User: How does a small binder cover a patch of exposed aromatic rings while also accommodating the charged side chains, mostly positive, scattered among them? That is the surface offered by this DUF3833 domain-containing protein from Pseudomonadota.

Target: MKPADFKNTTPKLVLEEYFSGKTKATGLFEDRFGTVRNQFTIDTTGTWDGNMLTLDEHFLYQNGKTEFRHWEIIKTGENTYSGATEQIIGIALGQTSGNSFYWTYNYKLDVGDKIWEVRFDDWMFLHDNGTLSNKATVYRWGFKIGTVFLSFQKVPA

Starting minibinder: QNARKRAIVDFLFDFVDEHAENGVSEEKRQKMIQIIENLIEEYEGEDEDFVEYLKDFLKFLRQ

This is the structural model for those sequences.
């Protein structure tokens, strides 16, 4: 599956337009064996300054644990982006294509008493009703360890 | 069932982590290969998806 497969799909996803303001996601992590291991929500505030989209993400896990993540995402072309967050190794490179967004990146994942270097393959799809489906596959040493599924929706102002 | 398989995978990842970061002795690597081969025999015919996952660990260790 590659971005070109979605070139003519609708509605057209413009990342900074969708994520400017507030969005809320609900989702889960499914492990390699198909077991749901974790469920969570994300409250996201995005700011677009004409060049950079910043995302402040507040995670709430089902056990009451919270987490914060800050992304800085630069639009590098009509359909291309580069992004970084504290935990990233290198730069996340992404592109939009029709209704889709795709990026991949290496990431320092806190798994409790350890930090794992993992790779994310992260897909987003915008739907006609304004929801955004998000599927991110997580790899350790090239082995799939699980999949994150999220559904975003815009929060009215 | 899935608890045992999960424990096996956790154990294998601990070994792979050590091998990739620091290297392990040839003796330890061969012992792990034998352990994985025995696990493949145990689950063959029972859970072919898990068997294929175990074979991927063999490929990683054998290079």
């Amino acid at each position: 599956m590659k971005p070109a497969d979605f070139k003519n799909t609708t509605p057209k996803l413009v990342l900074e337009e969708y994520f400017s303001g507030k969005t809320k996601a609900t989702g889960l992590f499914e492990d390699r064996f198909g077991t749901v291991r974790n469920q969570f929500t994300i409250d996201t505030t995005g700011t677009w300054d004409g060049n950079m989209l910043t995302l402040d993400e507040h995670f709430l896990y089902q056990n009451g644990k919270t987490e914060f993540r800050h992304w800085e995402i630069i639009k590098t072309g009509e359909n291309t982006y580069s992004g970084a967050t504290e935990q990233i190794i290198g730069i996340a490179l992404g592109q939009t294509s029709g209704n889709s967004f795709y990026w991949t990146y290496n990431y320092k994942l806190d798994v409790g008493d350890k930090i794992w270097e993992v790779r994310f393959d992260d897909w987003m799809f915008l739907h006609d009703n304004g929801t955004l489906s998000n599927k991110a596959t997580v790899y350790r040493w090239g082995f799939k360890i699980g999949t994150v599924f999220l559904s975003f929706q815009k929060v009215p102002a | 069932q899935n608890a045992r398989k999960r424990a096996i995978v956790d154990f294998l990842f601990d070994f792979v982590d050590e091998h990739a970061e620091n290297g392990v002795s040839e003796e330890k690597r061969q012992k792990m290969i034998q352990i994985i081969e025995n696990l493949i025999e145990e689950y063959e015919g029972e859970d072919e998806d898990f068997v294929e996952y175990l074979k991927d660990f063999l490929k990683f260790l054998r290079q």

Model: All structures and binding effects here are evaluated in silico, not measured. The starting design lays helices 1 and 3 against the target's strands and loops. Binder residues K5, R6, V9 and F50 surround target F33, while F13, V16, A20, Y53, D56, F57 and F60 cover the region around target W141 and F143. Salt bridges join binder R6 to target D31, D17 to target K114 and R140, and D49 to target R32.

User: The first trial is A20V, in helix 1. What happens?

Model: It ranks about level with the start and is not kept. The alanine rests against target W141. Valine adds two methyl groups, but its placement is too uncertain to say whether they reach that ring.

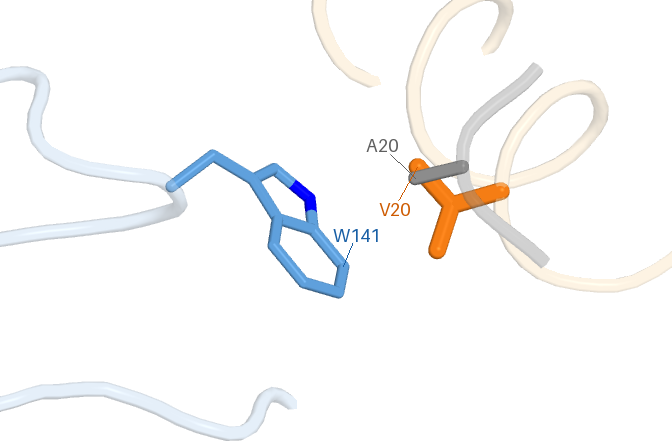
A20V beside target W141, with the old side chain in gray, the new one in orange and the target in blue. Each close-up shows one of several predicted models, with close polar atoms joined by dashes; the description keeps to bonds found in a majority of the models.

User: What about K5Q together with V16A?

Model: The pair ranks lower and is dropped. In helix 1, K5 lies against target F33 and V16 against target W141. Both replacements offer less nonpolar surface, which may leave those rings less covered, but the variant has no reliable pose and the two effects cannot be separated.

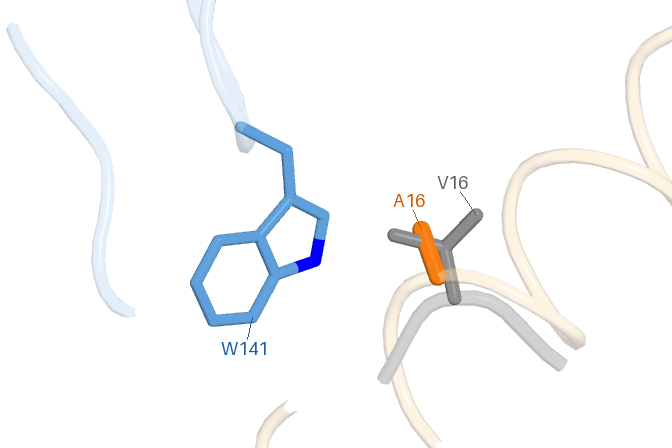
V16A with target W141.

User: How does A3E fare?

Model: The ranking hardly moves, so the starting design stays. Neither alanine nor glutamate makes a lasting target contact from this spot early in helix 1, which probably explains the indifference.

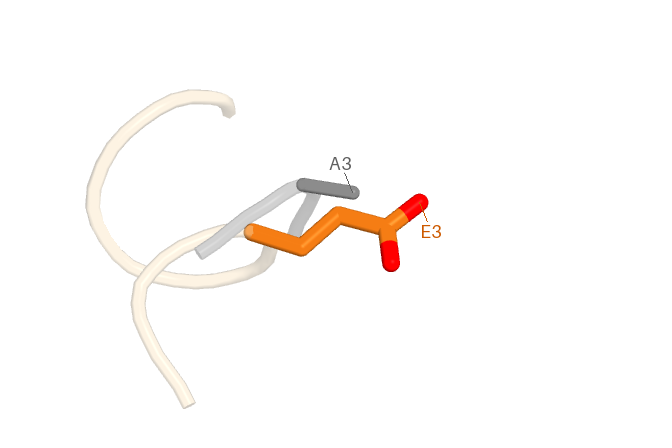
A3E, with no target residue near enough to draw.

User: And D49T with F50I, in helix 3?

Model: This variant underperforms in silico and is set aside. Threonine lacks the charge with which D49 pairs with target R32, and isoleucine lacks the ring that F50 sets against target F33. Either loss could matter, though the prediction cannot place the new side chains with confidence.

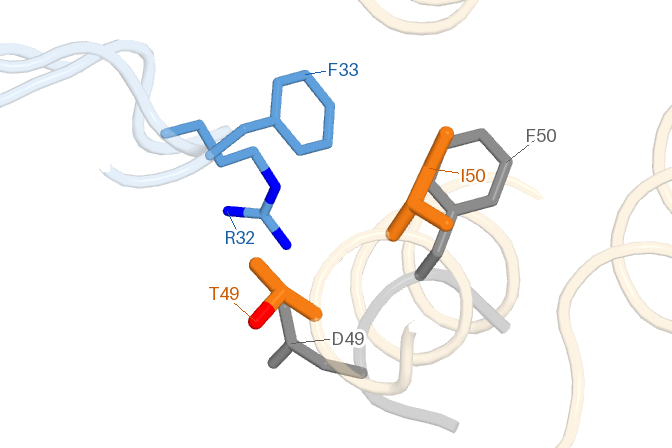
D49T and F50I with target R32 and F33.

User: What comes of combining R6W and D10F?

Model: The combination ranks higher and becomes the best design so far. R6, in helix 1, has a mixed environment: it pairs with target D31, touches F33 and hydrogen-bonds to T35, but sits near the like charge of R37. Tryptophan instead spreads across target D31, F33, R37 and I145. One turn along, D10 has no steady partner, whereas F10 meets target W116, which binder F13 now touches too. Relief of repulsion and broader nonpolar contact are both plausible causes, so the credit belongs to the pair.

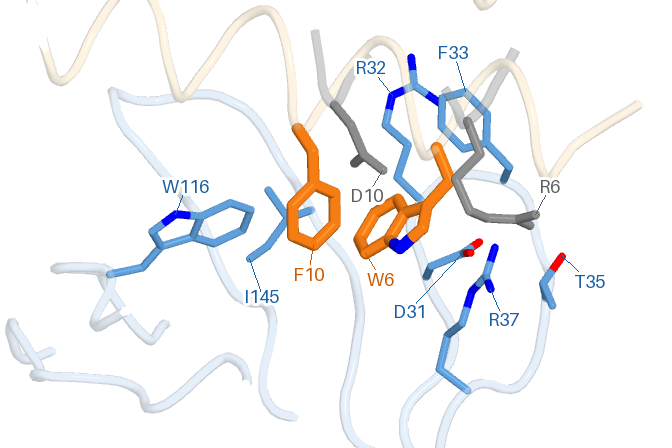
R6W and D10F among target D31, F33, T35, R37, W116 and I145.

User: What does F13L do on that background?

Model: It makes no appreciable difference, and F13 stays. From the middle of helix 1, phenylalanine reaches target W116, R140, W141, F143 and I145. The smaller leucine gives up W141 and I145, while binder W6 picks up target F29 and D17 gains a hydrogen bond to target W116. The losses and gains may simply cancel.

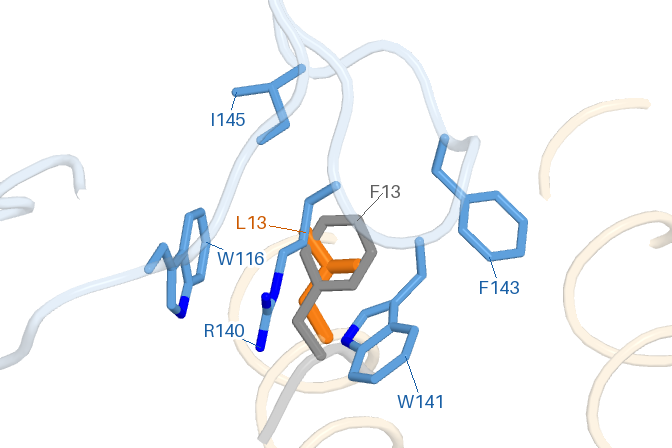
F13L with target W116, R140, W141, F143 and I145.

User: How about V9M?

Model: The calculation favors it, and it is carried forward. Valine at this helix 1 position touches only target F33, but methionine extends to W116 and I145 as well. Its long, flexible chain seems suited to filling the space between these nonpolar groups. Elsewhere, binder Y53 gains contact with target F33, and W6 loses target I145.

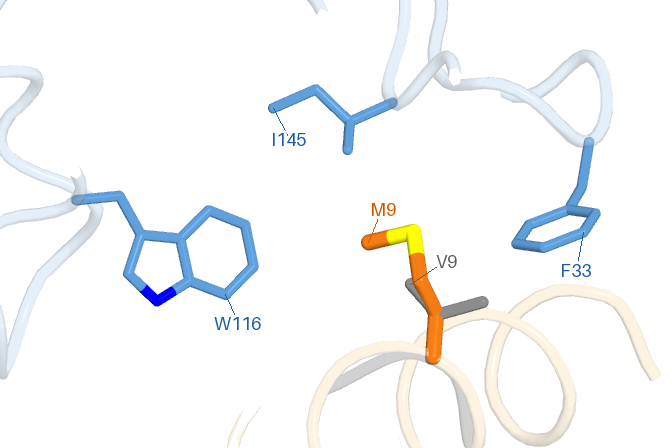
V9M with target F33, W116 and I145.

User: Suppose D49P and Y53I are made together.

Model: That design ranks far lower and is discarded. In the best design so far, D49 pairs with target R32, while Y53 lies against target R32, F33 and F143 and hydrogen-bonds to the backbone of K144. Proline removes the charge and may disturb helix 3, and isoleucine has neither ring nor hydroxyl. With no dependable pose for the variant, these remain possible reasons, and neither substitution can be singled out.

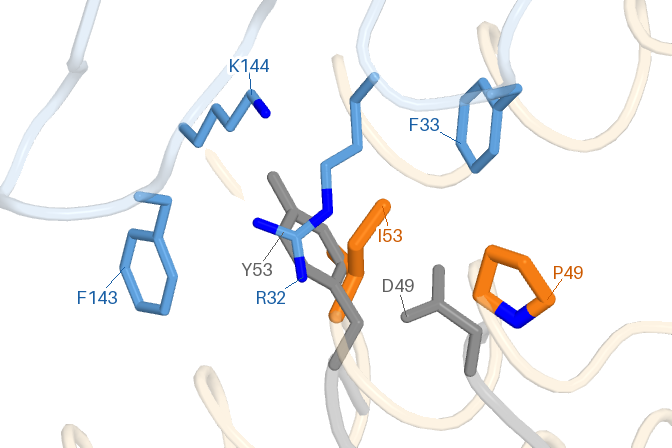
Y53I and D49P with target R32, F33, F143 and K144.

User: What if F13L is tried again, now with M9 present?

Model: This time it outperforms the best design so far in silico and is kept. Leucine again holds target W116, R140 and F143 while releasing W141 and I145. Binder W6 regains target I145, although M9 loses target W116, F10 loses target V111, and N2 loses its hydrogen bond to target T35. These contacts do not clearly explain the gain. Perhaps the smaller residue fits better once a long methionine sits one turn away.

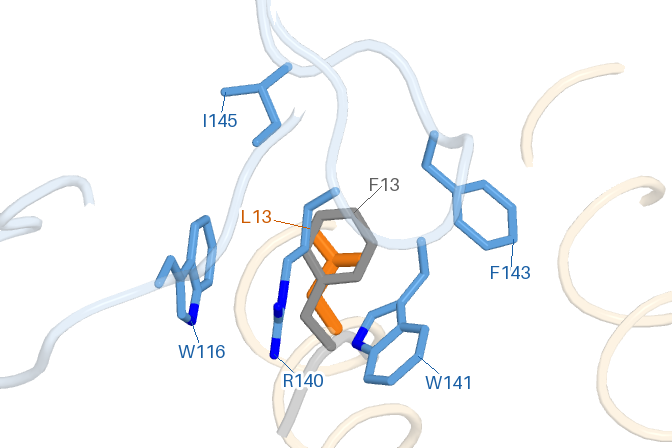
F13L amid target W116, R140, W141, F143 and I145.

User: What is the result for A3E plus D56S?

Model: The pair ranks higher, and both are retained. Where A3 only grazes target R37, glutamate now forms a salt bridge with it. In helix 3, D56 lies against target F143, which the shorter serine scarcely reaches. Binder N2 also recovers its hydrogen bond to target T35, and V16 gains target F143. The bridge, absent in the earlier A3E trial, may depend on the replacement of nearby R6, but this trial cannot separate its contribution from that of D56S.

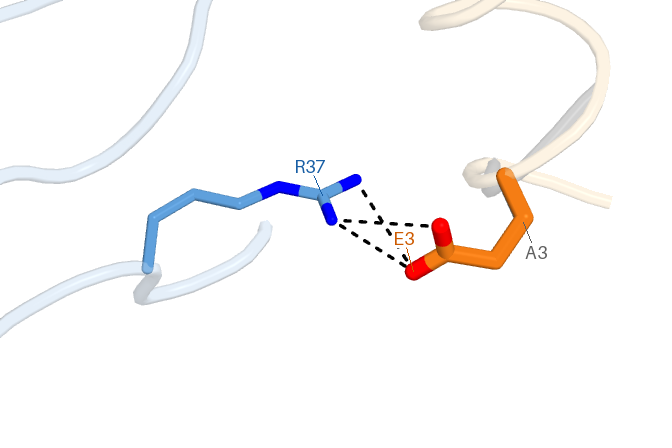
A3E with target R37.

User: How do V16M and D49E do together?

Model: They are strongly disfavored by the calculation, and neither is kept. V16 in helix 1 contacts both target W141 and F143, whereas methionine keeps only W141. In helix 3, glutamate merely brushes target R32, in place of the salt bridge made by aspartate. Both side chains are longer, yet each appears to fit its partners less well.

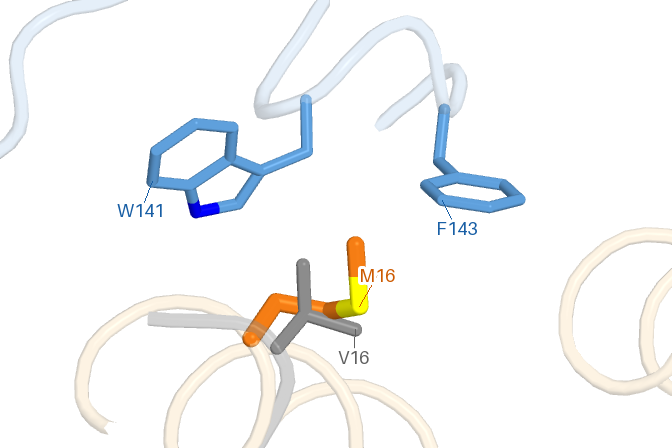
V16M with target W141 and F143.

User: And D49E by itself?

Model: It ranks lower, though less severely than the pair, so D49 stays. The salt bridge to target R32 disappears, glutamate finds no other steady partner, and binder V16 loses target F143. Since the charge is unchanged, the extra methylene probably spoils the geometry. The milder drop also suggests that V16M adds a cost of its own in the paired trial.

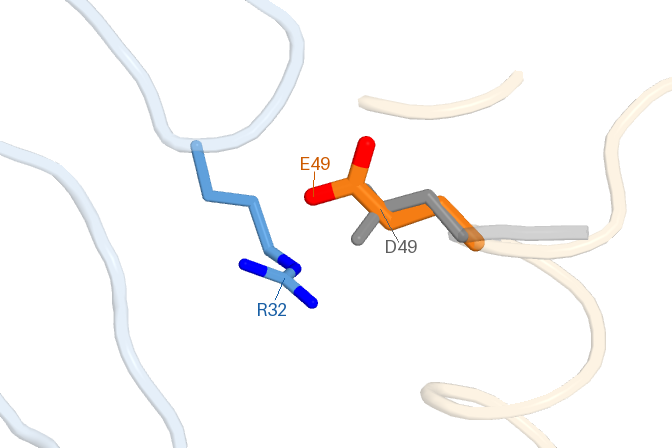
D49E with target R32.

User: What does A20V do in the present design?

Model: Now it ranks higher and joins the best design so far. Alanine and valine both contact target W141, so no new partner accounts for the gain. Valine may cover the indole ring more fully. Because the same substitution is neutral in the starting design, any such benefit seems to depend on the intervening changes, most of them also in helix 1.

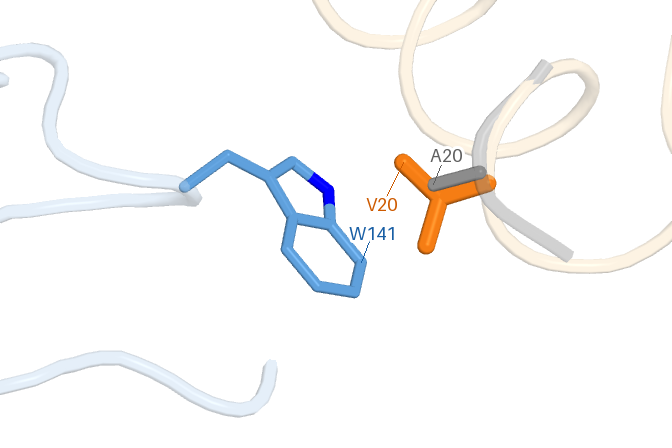
A20V with target W141.

User: What about E3F with F60W?

Model: Together they underperform in silico and are not adopted. Phenylalanine at position 3 only skims target R37, giving up the salt bridge. In helix 3, tryptophan contacts target F143 just as F60 does, with no new partner for its larger ring. A salt bridge between binder E21 and target R140 also disappears. The lost charge pairs are a plausible cause, but the share of each substitution is unknown.

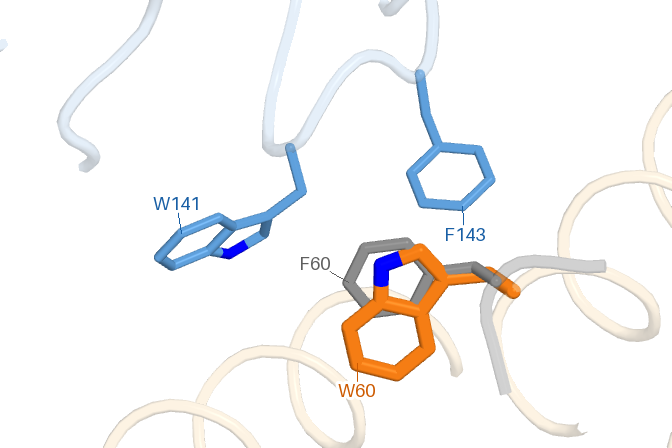
F60W with target W141 and F143.

User: How does D14E compare?

Model: It comes out about even, and D14 remains. Either acid forms a salt bridge from helix 1 to target K114. Unlike position 49, this position tolerates the extra methylene, perhaps because a flexible lysine on a loop can adjust to it.

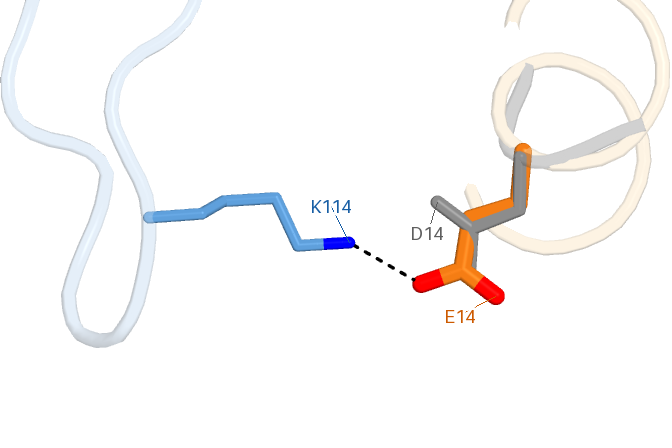
D14E with target K114.

User: What happens with W6D?

Model: It ranks far lower, so W6 is retained. Tryptophan spans target D31, F33, R37 and I145. Aspartate keeps only the packing against F33 and brings a negative charge close to D31. Lost surface coverage and charge repulsion probably act together.

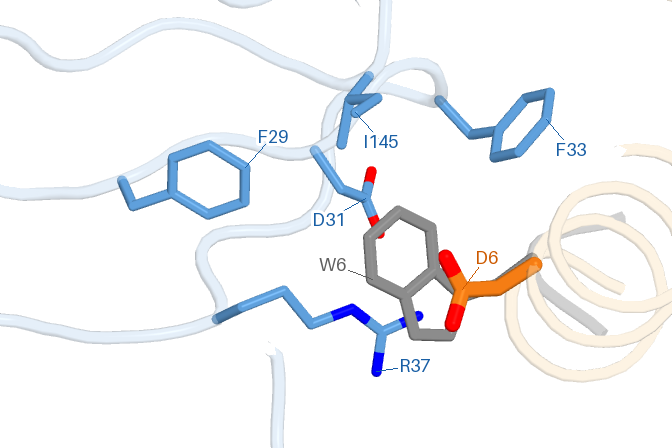
W6D with target F29, D31, F33, R37 and I145.

User: And E3V?

Model: The calculation disfavors it, and E3 stays. Short, uncharged valine makes only glancing contact with target R37, where glutamate forms a salt bridge. As the sole substitution here, it supports the idea that this bridge helps in the current design, which also fits the trial containing E3F.

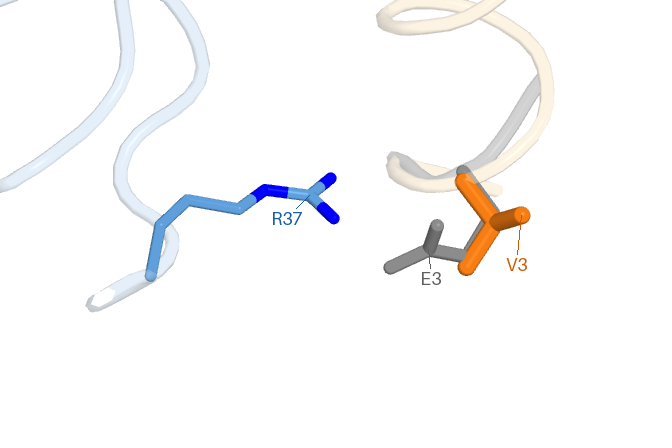
E3V with target R37.

User: Which design is best overall?

Model: It carries A3E, R6W, V9M, D10F, F13L, A20V and D56S. It ranks far higher than the start and its interface is predicted with confidence, although whether it really binds is unknown.

Final sequence: QNERKWAIMFFLLDFVDEHVENGVSEEKRQKMIQIIENLIEEYEGEDEDFVEYLKSFLKFLRQ

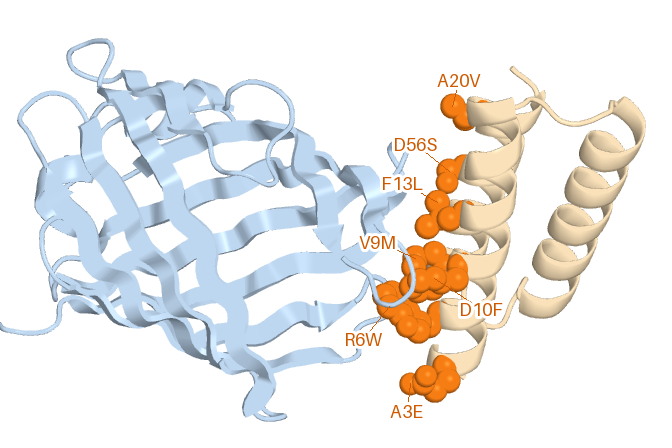
The whole final complex, with the target in pale blue, the binder in pale orange and the side chains that differ from the start as orange spheres.

User: So what does this target want from a binder?

Model: The predictions favor a nonpolar stripe along helix 1, with each side chain sized to its place. That means a broad ring at W6 and a flexible chain at M9 against target F33 and I145, F10 and a moderately sized L13 against target W116, and compact V16 and V20 against target W141. The preferences for L13 and V20 emerge only after other substitutions. On helix 3, the favored design keeps aromatic F50, Y53, F57 and F60 over target F33 and F143, though none is tested alone.

Around that core, the predictions favor acids facing the target's positive charges: E3 for R37, aspartate or glutamate at position 14 for K114, and specifically aspartate at position 49 for R32. Binder D17 and E21 pair with target R140 but are never varied. The calculations argue against putting an acid at position 6 beside target D31, making position 3 nonpolar once its bridge has formed, or lengthening D49. With less certainty, since the evidence comes from paired substitutions, they also argue against resizing V16 or removing the rings at positions 50 and 53.